# Fitting a nanobody to a helix and loop of a UPF0250 protein

A site made of helix and loop asks two things of a binder. Nonpolar side chains need close-fitting cover, while the amides, charges and exposed backbone beside them need partners to replace the water they lose. Here a nanobody faces that problem on the UPF0250 protein CL799_03335 from Gammaproteobacteria. Every structure and effect described is a prediction, with no binding measurements behind it.

Target sequence: MNKESLLEYPTEFPIKALGRKHPDFREHVLKVIAIHAQFDNENDVREQISSNGNFISVTVTFMAENQEQVDSIYQSLHEHELVLMVF

Starting nanobody: QVQLQESGGGLVQAGGSLRLSCAASGGTISSSNMGWFRQAPGKEREFVAASLRAVDGPYYADSVRGRFTISRDNAKNTVYLEMNSLKPEDTAVYYCAALTSRYGYAGDPSSYDFWGQGTQVTVSS

Co-folded model of the target and the binder:
Amino acid sequence: MNKESLLEYPTEFPIKALGRKHPDFREHVLKVIAIHAQFDNENDVREQISSNGNFISVTVTFMAENQEQVDSIYQSLHEHELVLMVF
Amino acid sequence: QVQLQESGGGLVQAGGSLRLSCAASGGTISSSNMGWFRQAPGKEREFVAASLRAVDGPYYADSVRGRFTISRDNAKNTVYLEMNSLKPEDTAVYYCAALTSRYGYAGDPSSYDFWGQGTQVTVSS
């Protein structure tokens, strides 16, 4: 958090949400982020499934305008029941 | 530049329904977040609903969730707001707006680049 407050905005910012495997996890994460940020669903999103298939992560890279936007995204993702961790 | 024109407002009894339309010209809405906002007399403009570009899904203010539905028809370059179970507190001028920039929060009116002129909705008890 302190390091993000030292960033010079606007800046490219990757945010990653991790959860247990769920068929709609990607959709839920992207909707939360799309409320707060602009990104390209095809080119700015990476998805990974753990080798045993139990966990999924979604990383969205967007152009962050300010720290308040980034903080709002973290908060909204942490509140989502499917999300275990946000990086 | 994108120009927006709302229509469909009017007077309706509480519990009734209205459908607002927002026709866009001078640019396509397919690349934009599209939002509906409203302003009651003496109050600040407040967020109602957004149709998000990056995902196939709407975002609603808590006060209208379950009663209002936003949709878009990219072929007609038009956004709609279906308003059901209307209450007197829904009385306001309703504005359509487009967020075309790379930046911005869909619920913040200051993030929106283009605005319609507004259409009056009056809900009588």

Residues are numbered sequentially along each chain, without an antibody numbering scheme. At the outset, the nanobody's CDR2 loop lies against the target helix from Leu30 to Ile35 and reaches Phe39 and Asn41 in the following loop. CDR3 meets target Ile35 and His36, along with Pro10, Met63 and Glu65.

All substitutions are in the nanobody. Each variant is compared with the parent sequence, the best design up to that point.

## L52V/A106P

With L52V/A106P, computed binding drops sharply, and no reliable pose emerges. In the parent, CDR2's Leu52 covers target Ala34 and Ile35, while CDR3's Ala106 forms a backbone hydrogen bond with Ile35. Valine has less reach and proline lacks a backbone NH, so either could be responsible.

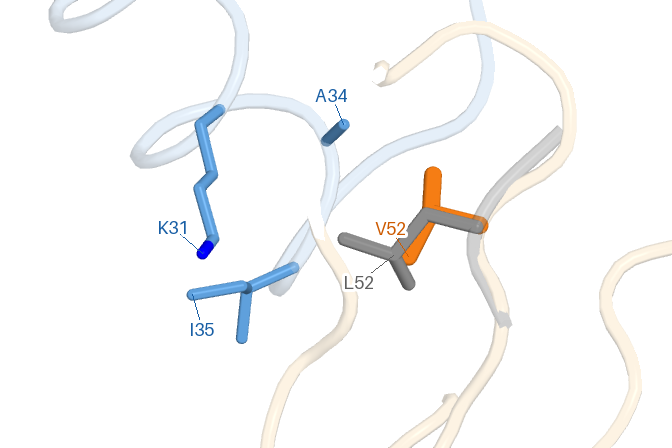
L52V, laid onto the parent's pose near target Lys31, Ala34 and Ile35, with the old side chain gray, the new one orange and target residues blue. Throughout, dashed lines are the polar contacts of just the one model drawn; the text follows the consensus of the predictions, so the two can differ.

## V55D/Y59I

V55D/Y59I is predicted to bind far worse, and its placement is uncertain. Val55 normally rests against target Leu30, Lys31 and Ala34, and Tyr59 against Ile35. Despite the nearby lysine, aspartate may be costly to bury on this largely nonpolar patch, and isoleucine may not replace the ring.

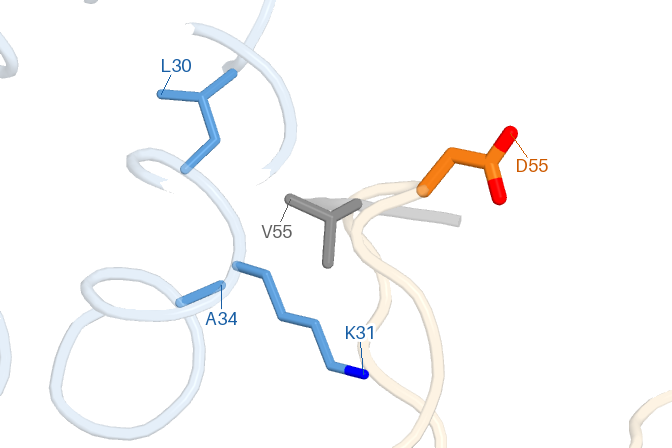
V55D, overlaid on the parent's pose beside target Leu30, Lys31 and Ala34.

## G57S

G57S is predicted to bind better. Gly57 in CDR2 has no consistent contact, whereas serine lies against target Lys31 and hydrogen-bonds to it. A small hydroxyl plausibly gives the lysine a partner without crowding it. Elsewhere, nanobody Arg102 gains a backbone hydrogen bond with target Gln38, and Tyr103 leaves target Pro10. Ser57 joins the parent sequence.

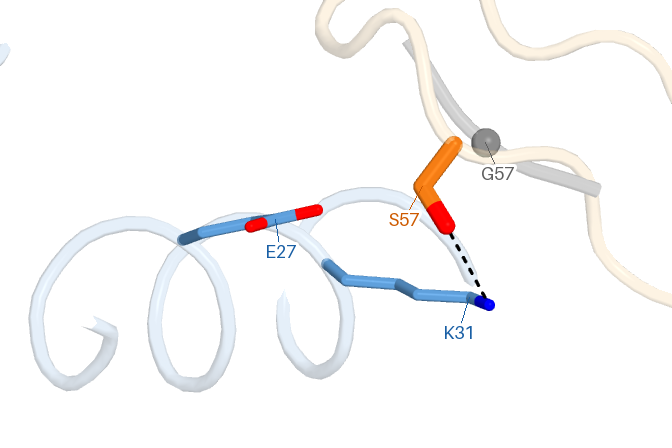
G57S with target Glu27 and Lys31.

## N33Y/S57A/G104N

Computed binding falls steeply for N33Y/S57A/G104N, which has no dependable pose. Alanine removes the hydroxyl that partners target Lys31. The other substitutions enlarge residues at the edge of contact: CDR1's Asn33 near target Ala34 and Gln38, and CDR3's Gly104 near Ile35 through Ala37. Lost bonding and crowding are both possible.

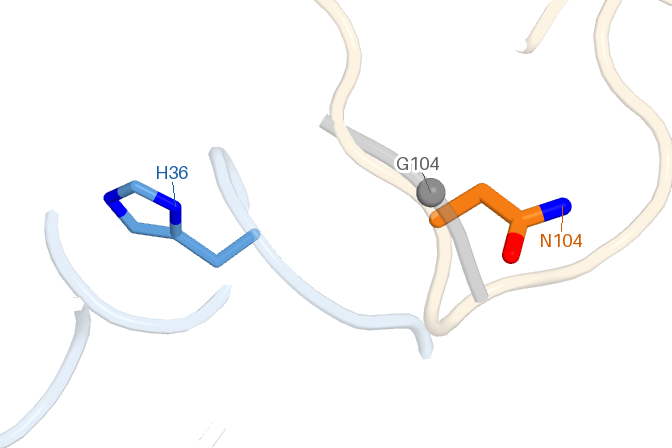
G104N, placed on the parent's pose next to target His36.

## Y59S/G104K

Y59S/G104K is also predicted to bind much worse, with no convincing arrangement on the target. Serine gives up the ring that covers target Ile35, while lysine puts a long, charged chain where glycine only skims the helix end.

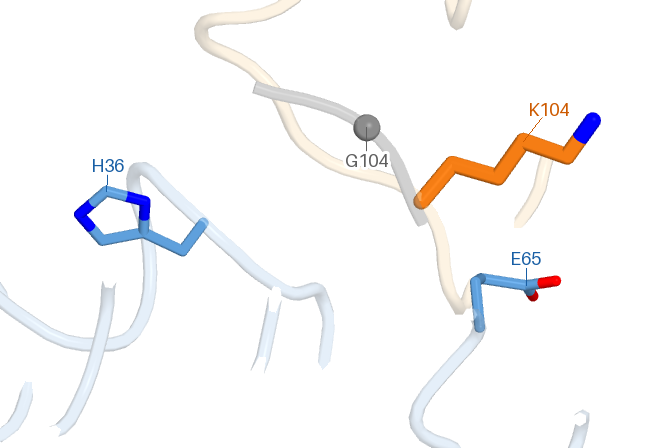
G104K with target His36 and Glu65.

## L52Y

L52Y alone brings a large fall in computed binding, and the model cannot place it with confidence. Leu52 sits against target Ala34, on the face of the helix. A rigid ring with a polar tip is probably a poor fit for the space that leucine fills.

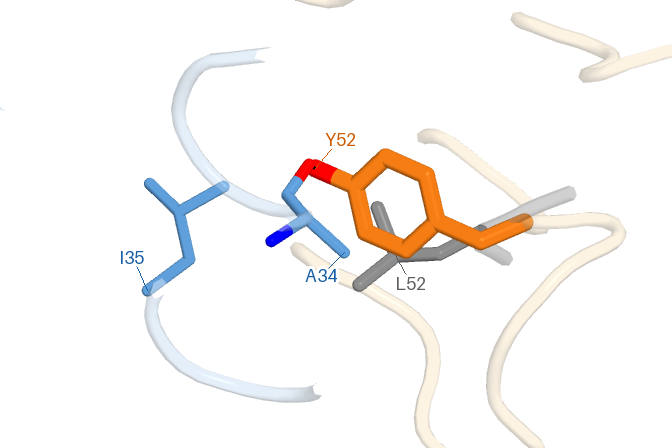
L52Y with target Ala34 and Ile35.

## V55T/Y103F

The V55T/Y103F variant is predicted to bind far worse and lacks a trustworthy pose. Threonine keeps valine's shape but brings a hydroxyl to the patch around target Leu30 and Ala34. Phenylalanine removes one from the ring beside target Glu65. Either shift in polarity could matter.

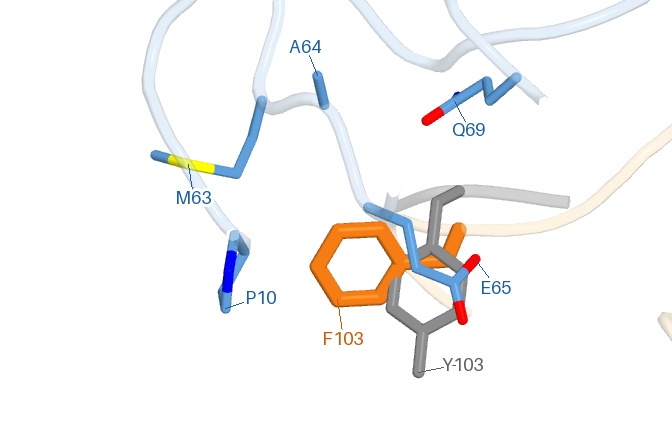
Y103F with target Pro10, Met63, Glu65 and Gln69.

## Y105F

Y105F leaves computed binding about the same. Phenylalanine rests on target Ile35 and His36 just as tyrosine does, suggesting that this CDR3 position has little need of the hydroxyl. The parent keeps Tyr105.

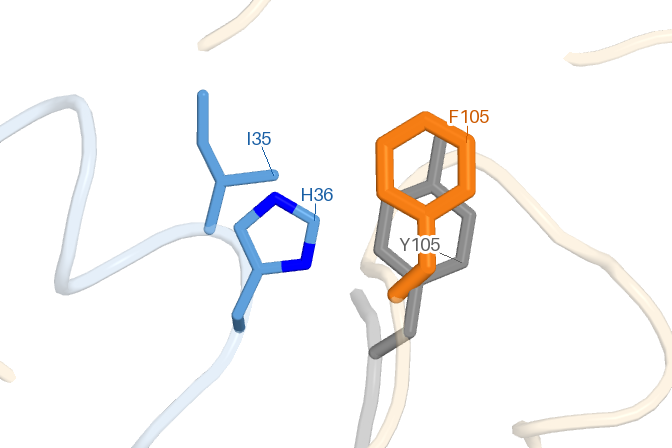
Y105F with target Ile35 and His36.

## S32I/R53W/Y103G

Computed binding goes up with S32I/R53W/Y103G. In CDR2, Arg53's hydrogen bond to the backbone of target Phe39 gives way to a broad tryptophan ring against Phe39 and Asp40. In CDR1, Ile32 grazes target Gln38, where serine had no lasting contact.

Gly103 gives up tyrosine's close contact with target Glu65, but nanobody Arg102 now lies against that residue, perhaps using the vacated room. Nanobody Asn33 also settles against Gln38. The gain belongs to the set, and all three substitutions are carried forward.

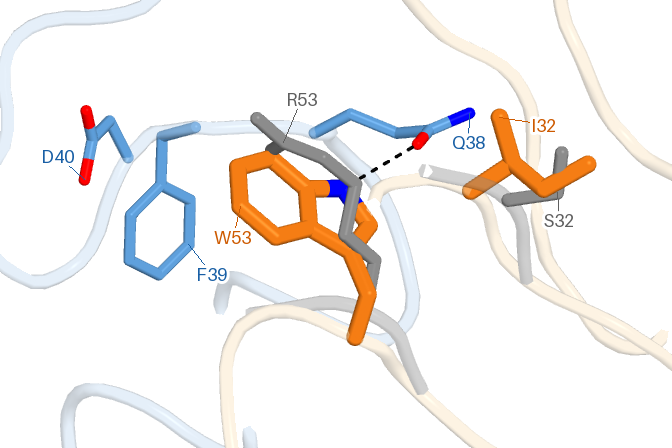
R53W and S32I with target Gln38, Phe39 and Asp40.

## W53F/S101D/Y105G

W53F/S101D/Y105G is predicted to bind much worse, leaving the pose unresolved. Phenylalanine shrinks the ring over target Phe39 and Asp40, and glycine removes the one over Ile35 and His36. Aspartate adds charge where Ser101 makes a backbone hydrogen bond to target Gln38. Any of these could contribute.

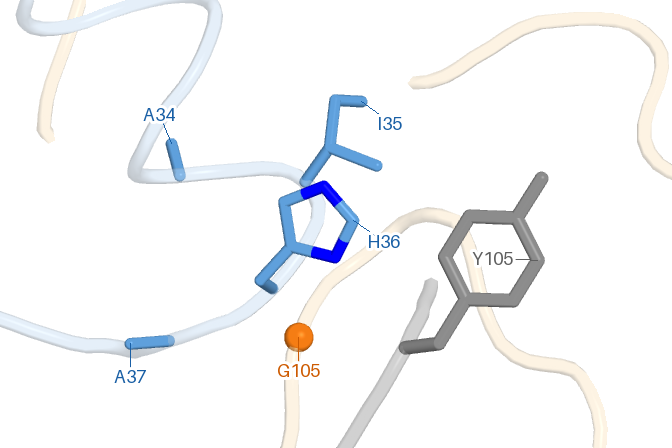
Y105G with target Ala34, Ile35, His36 and Ala37.

## S101L/G104Y/A106F

For S101L/G104Y/A106F, computed binding goes down a long way, and no credible pose is found. The parent's small CDR3 residues make backbone hydrogen bonds with target Gln38, His36 and Ile35, respectively. Bulky replacements may prevent the close approach these bonds require.

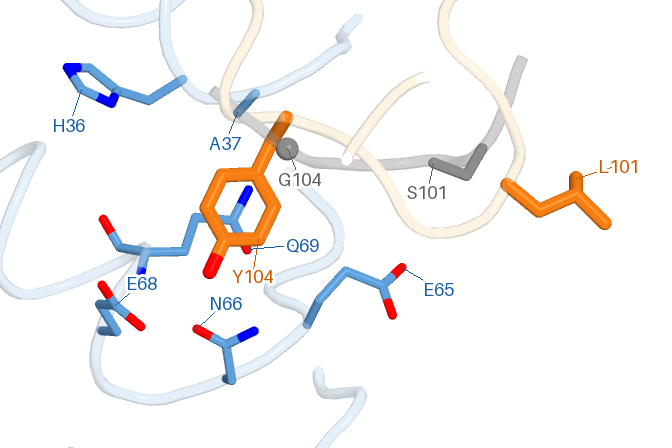
G104Y and S101L, superimposed on the parent's pose near target His36, Ala37, Glu65 and Gln69.

## A54S/L99M

A54S/L99M is predicted to bind better. Ser54 retains alanine's contact with target Phe39 and its backbone hydrogen bond to Asn41, and adds a hydrogen bond to the Phe39 backbone. In CDR3, Met99 keeps leucine's backbone bond to target Gln38 and also lies against that residue. These additions may outweigh the loss of nanobody Arg102's backbone bond with Gln38. Both substitutions enter the parent sequence.

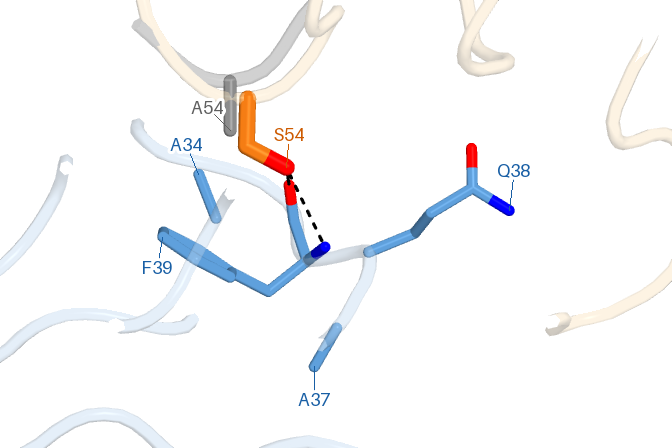
A54S with target Ala34, Ala37, Gln38 and Phe39.

## N33L/S57V

N33L/S57V sends computed binding sharply down, with no well-defined pose. Asn33 nestles against target Gln38 and makes a backbone hydrogen bond to it, while Ser57 bonds to target Lys31. Nonpolar replacements probably suit these polar partners less well, and valine cannot supply serine's hydroxyl.

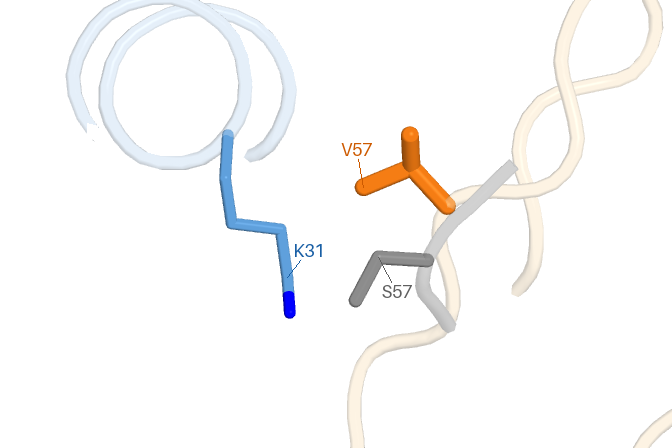
S57V, laid onto the parent's pose beside target Lys31.

## I32S/S54N

I32S/S54N is predicted to bind far worse. Asn54 preserves serine's interactions with target Phe39 and Asn41, so the contacts there do not explain the drop. Ser32 loses its light touch on target Gln38, nanobody Asn33 loses its hold on the same residue, and Leu52 parts from target Lys31. Ile32 may help position its neighbor.

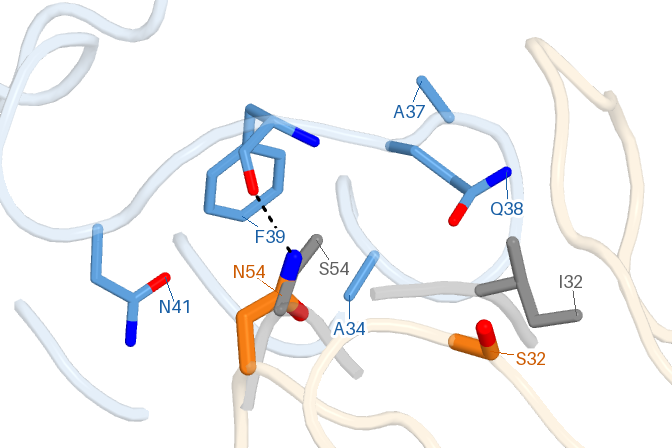
S54N and I32S with target Ala34, Gln38, Phe39 and Asn41.

## S57R/R102M/G104Y

Computed binding is much lower with S57R/R102M/G104Y, and the binding geometry is uncertain. Arginine replaces target Lys31's serine partner with a like charge. Methionine cannot keep the salt bridge to target Glu65 made by Arg102, which also contacts Pro10 and Met63. Tyrosine adds bulk near target His36, a further possible cause.

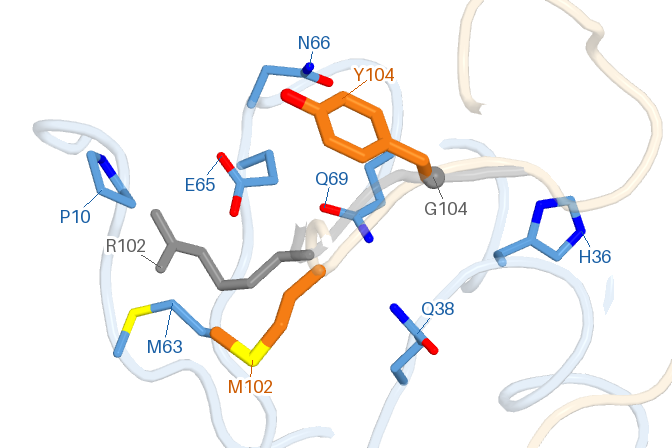
R102M and G104Y, overlaid on the parent's pose near target Pro10, His36, Met63 and Glu65.

## N33S/G103P

The N33S/G103P pair is predicted to bind much worse and finds no reliable placement. Serine may be too short to match Asn33's fit against target Gln38. Gly103 only brushes target Glu65 and Gln69, but proline would restrict the backbone right next to nanobody Arg102.

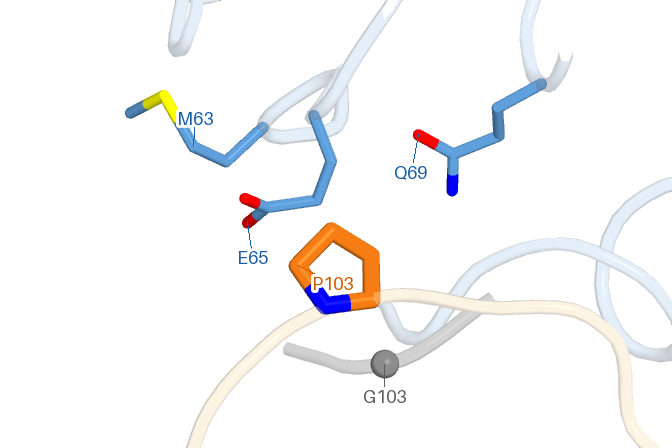
G103P, placed on the parent's pose near target Met63, Glu65 and Gln69.

## I32S/S54A/M99L

With I32S/S54A/M99L, computed binding drops heavily. The nanobody shifts, and none of these positions keeps a consistent contact, whether with target Gln38, Phe39 or Asn41. Ala54 and Leu99 did reach the target in an earlier parent that differs from this variant only in having Ile32. That suggests isoleucine helps hold the pose despite its slight direct contact.

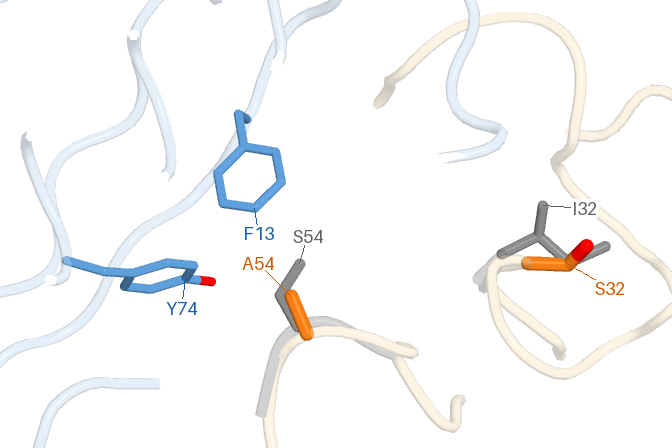
S54A and I32S, with the parent laid onto the variant's pose near target Phe13 and Tyr74.

## I32N/G104N/Y105E

I32N/G104N/Y105E is predicted to bind far worse. Asn32 and Asn104 keep the glancing contacts of their predecessors, while Glu105 trades ring contact with target Ile35 and His36 for a hydrogen bond to His36. The pose moves, separating nanobody Leu52 from target Lys31 and Ile35 and breaking Ser57's bond to Lys31. The new hydrogen bond appears unable to compensate.

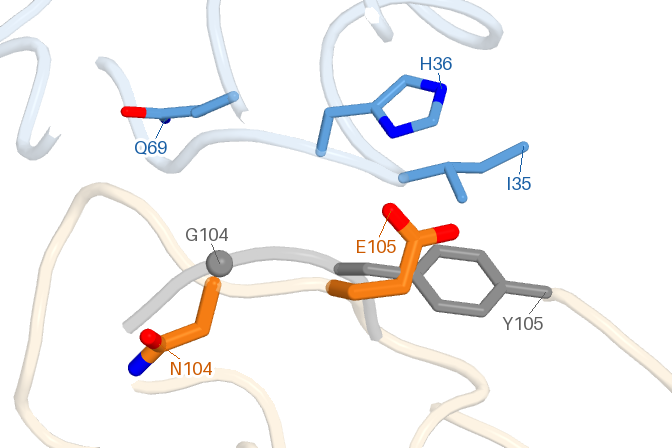
G104N and Y105E with target Ile35, His36 and Gln69.

## The resulting design

The best design overall carries S32I/R53W/A54S/G57S/L99M/Y103G. It is predicted to bind far better than the starting nanobody, with a confidently modelled interface.

Final sequence: QVQLQESGGGLVQAGGSLRLSCAASGGTISSINMGWFRQAPGKEREFVAASLWSVDSPYYADSVRGRFTISRDNAKNTVYLEMNSLKPEDTAVYYCAAMTSRGGYAGDPSSYDFWGQGTQVTVSS

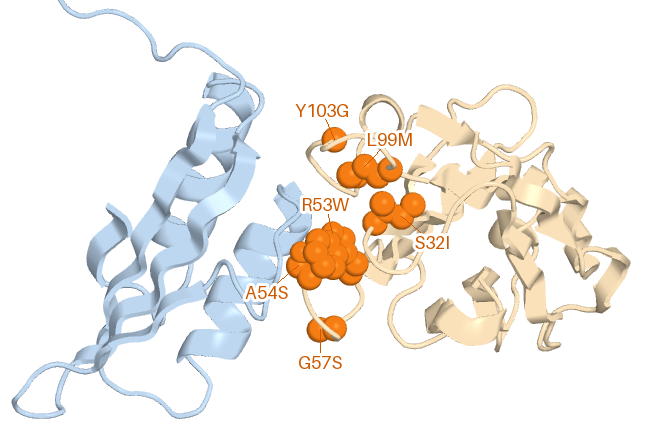
The final complex, with the target pale blue, the nanobody pale orange and side chains that differ from the start as orange spheres.

## What this target wants

On the target helix, the predictions favor close nonpolar cover: nanobody Leu52 and Val55 around Ala34, Tyr59 on Ile35, and either tyrosine or phenylalanine at 105 over Ile35 and His36. Target Lys31 suits a small hydrogen-bonding partner, Ser57, alongside the backbone bond from Pro58.

Along the target loop, they favor nanobody Trp53 over Gln38 through Asp40, Ser54 bonding to the Phe39 backbone, and Asn33, Met99 and Ser101 around Gln38, with Ile32 as likely support. Nanobody Arg102, next to a flexible Gly103, pairs with target Glu65.

The predictions argue against a tyrosine at nanobody position 52. More tentatively, since these substitutions come in combinations, they disfavor bulk at 101, 104 and 106, proline at 103 or 106, polar residues at 32 or 55, and losing the rings at 59 and 105 or the hydroxyl at 57.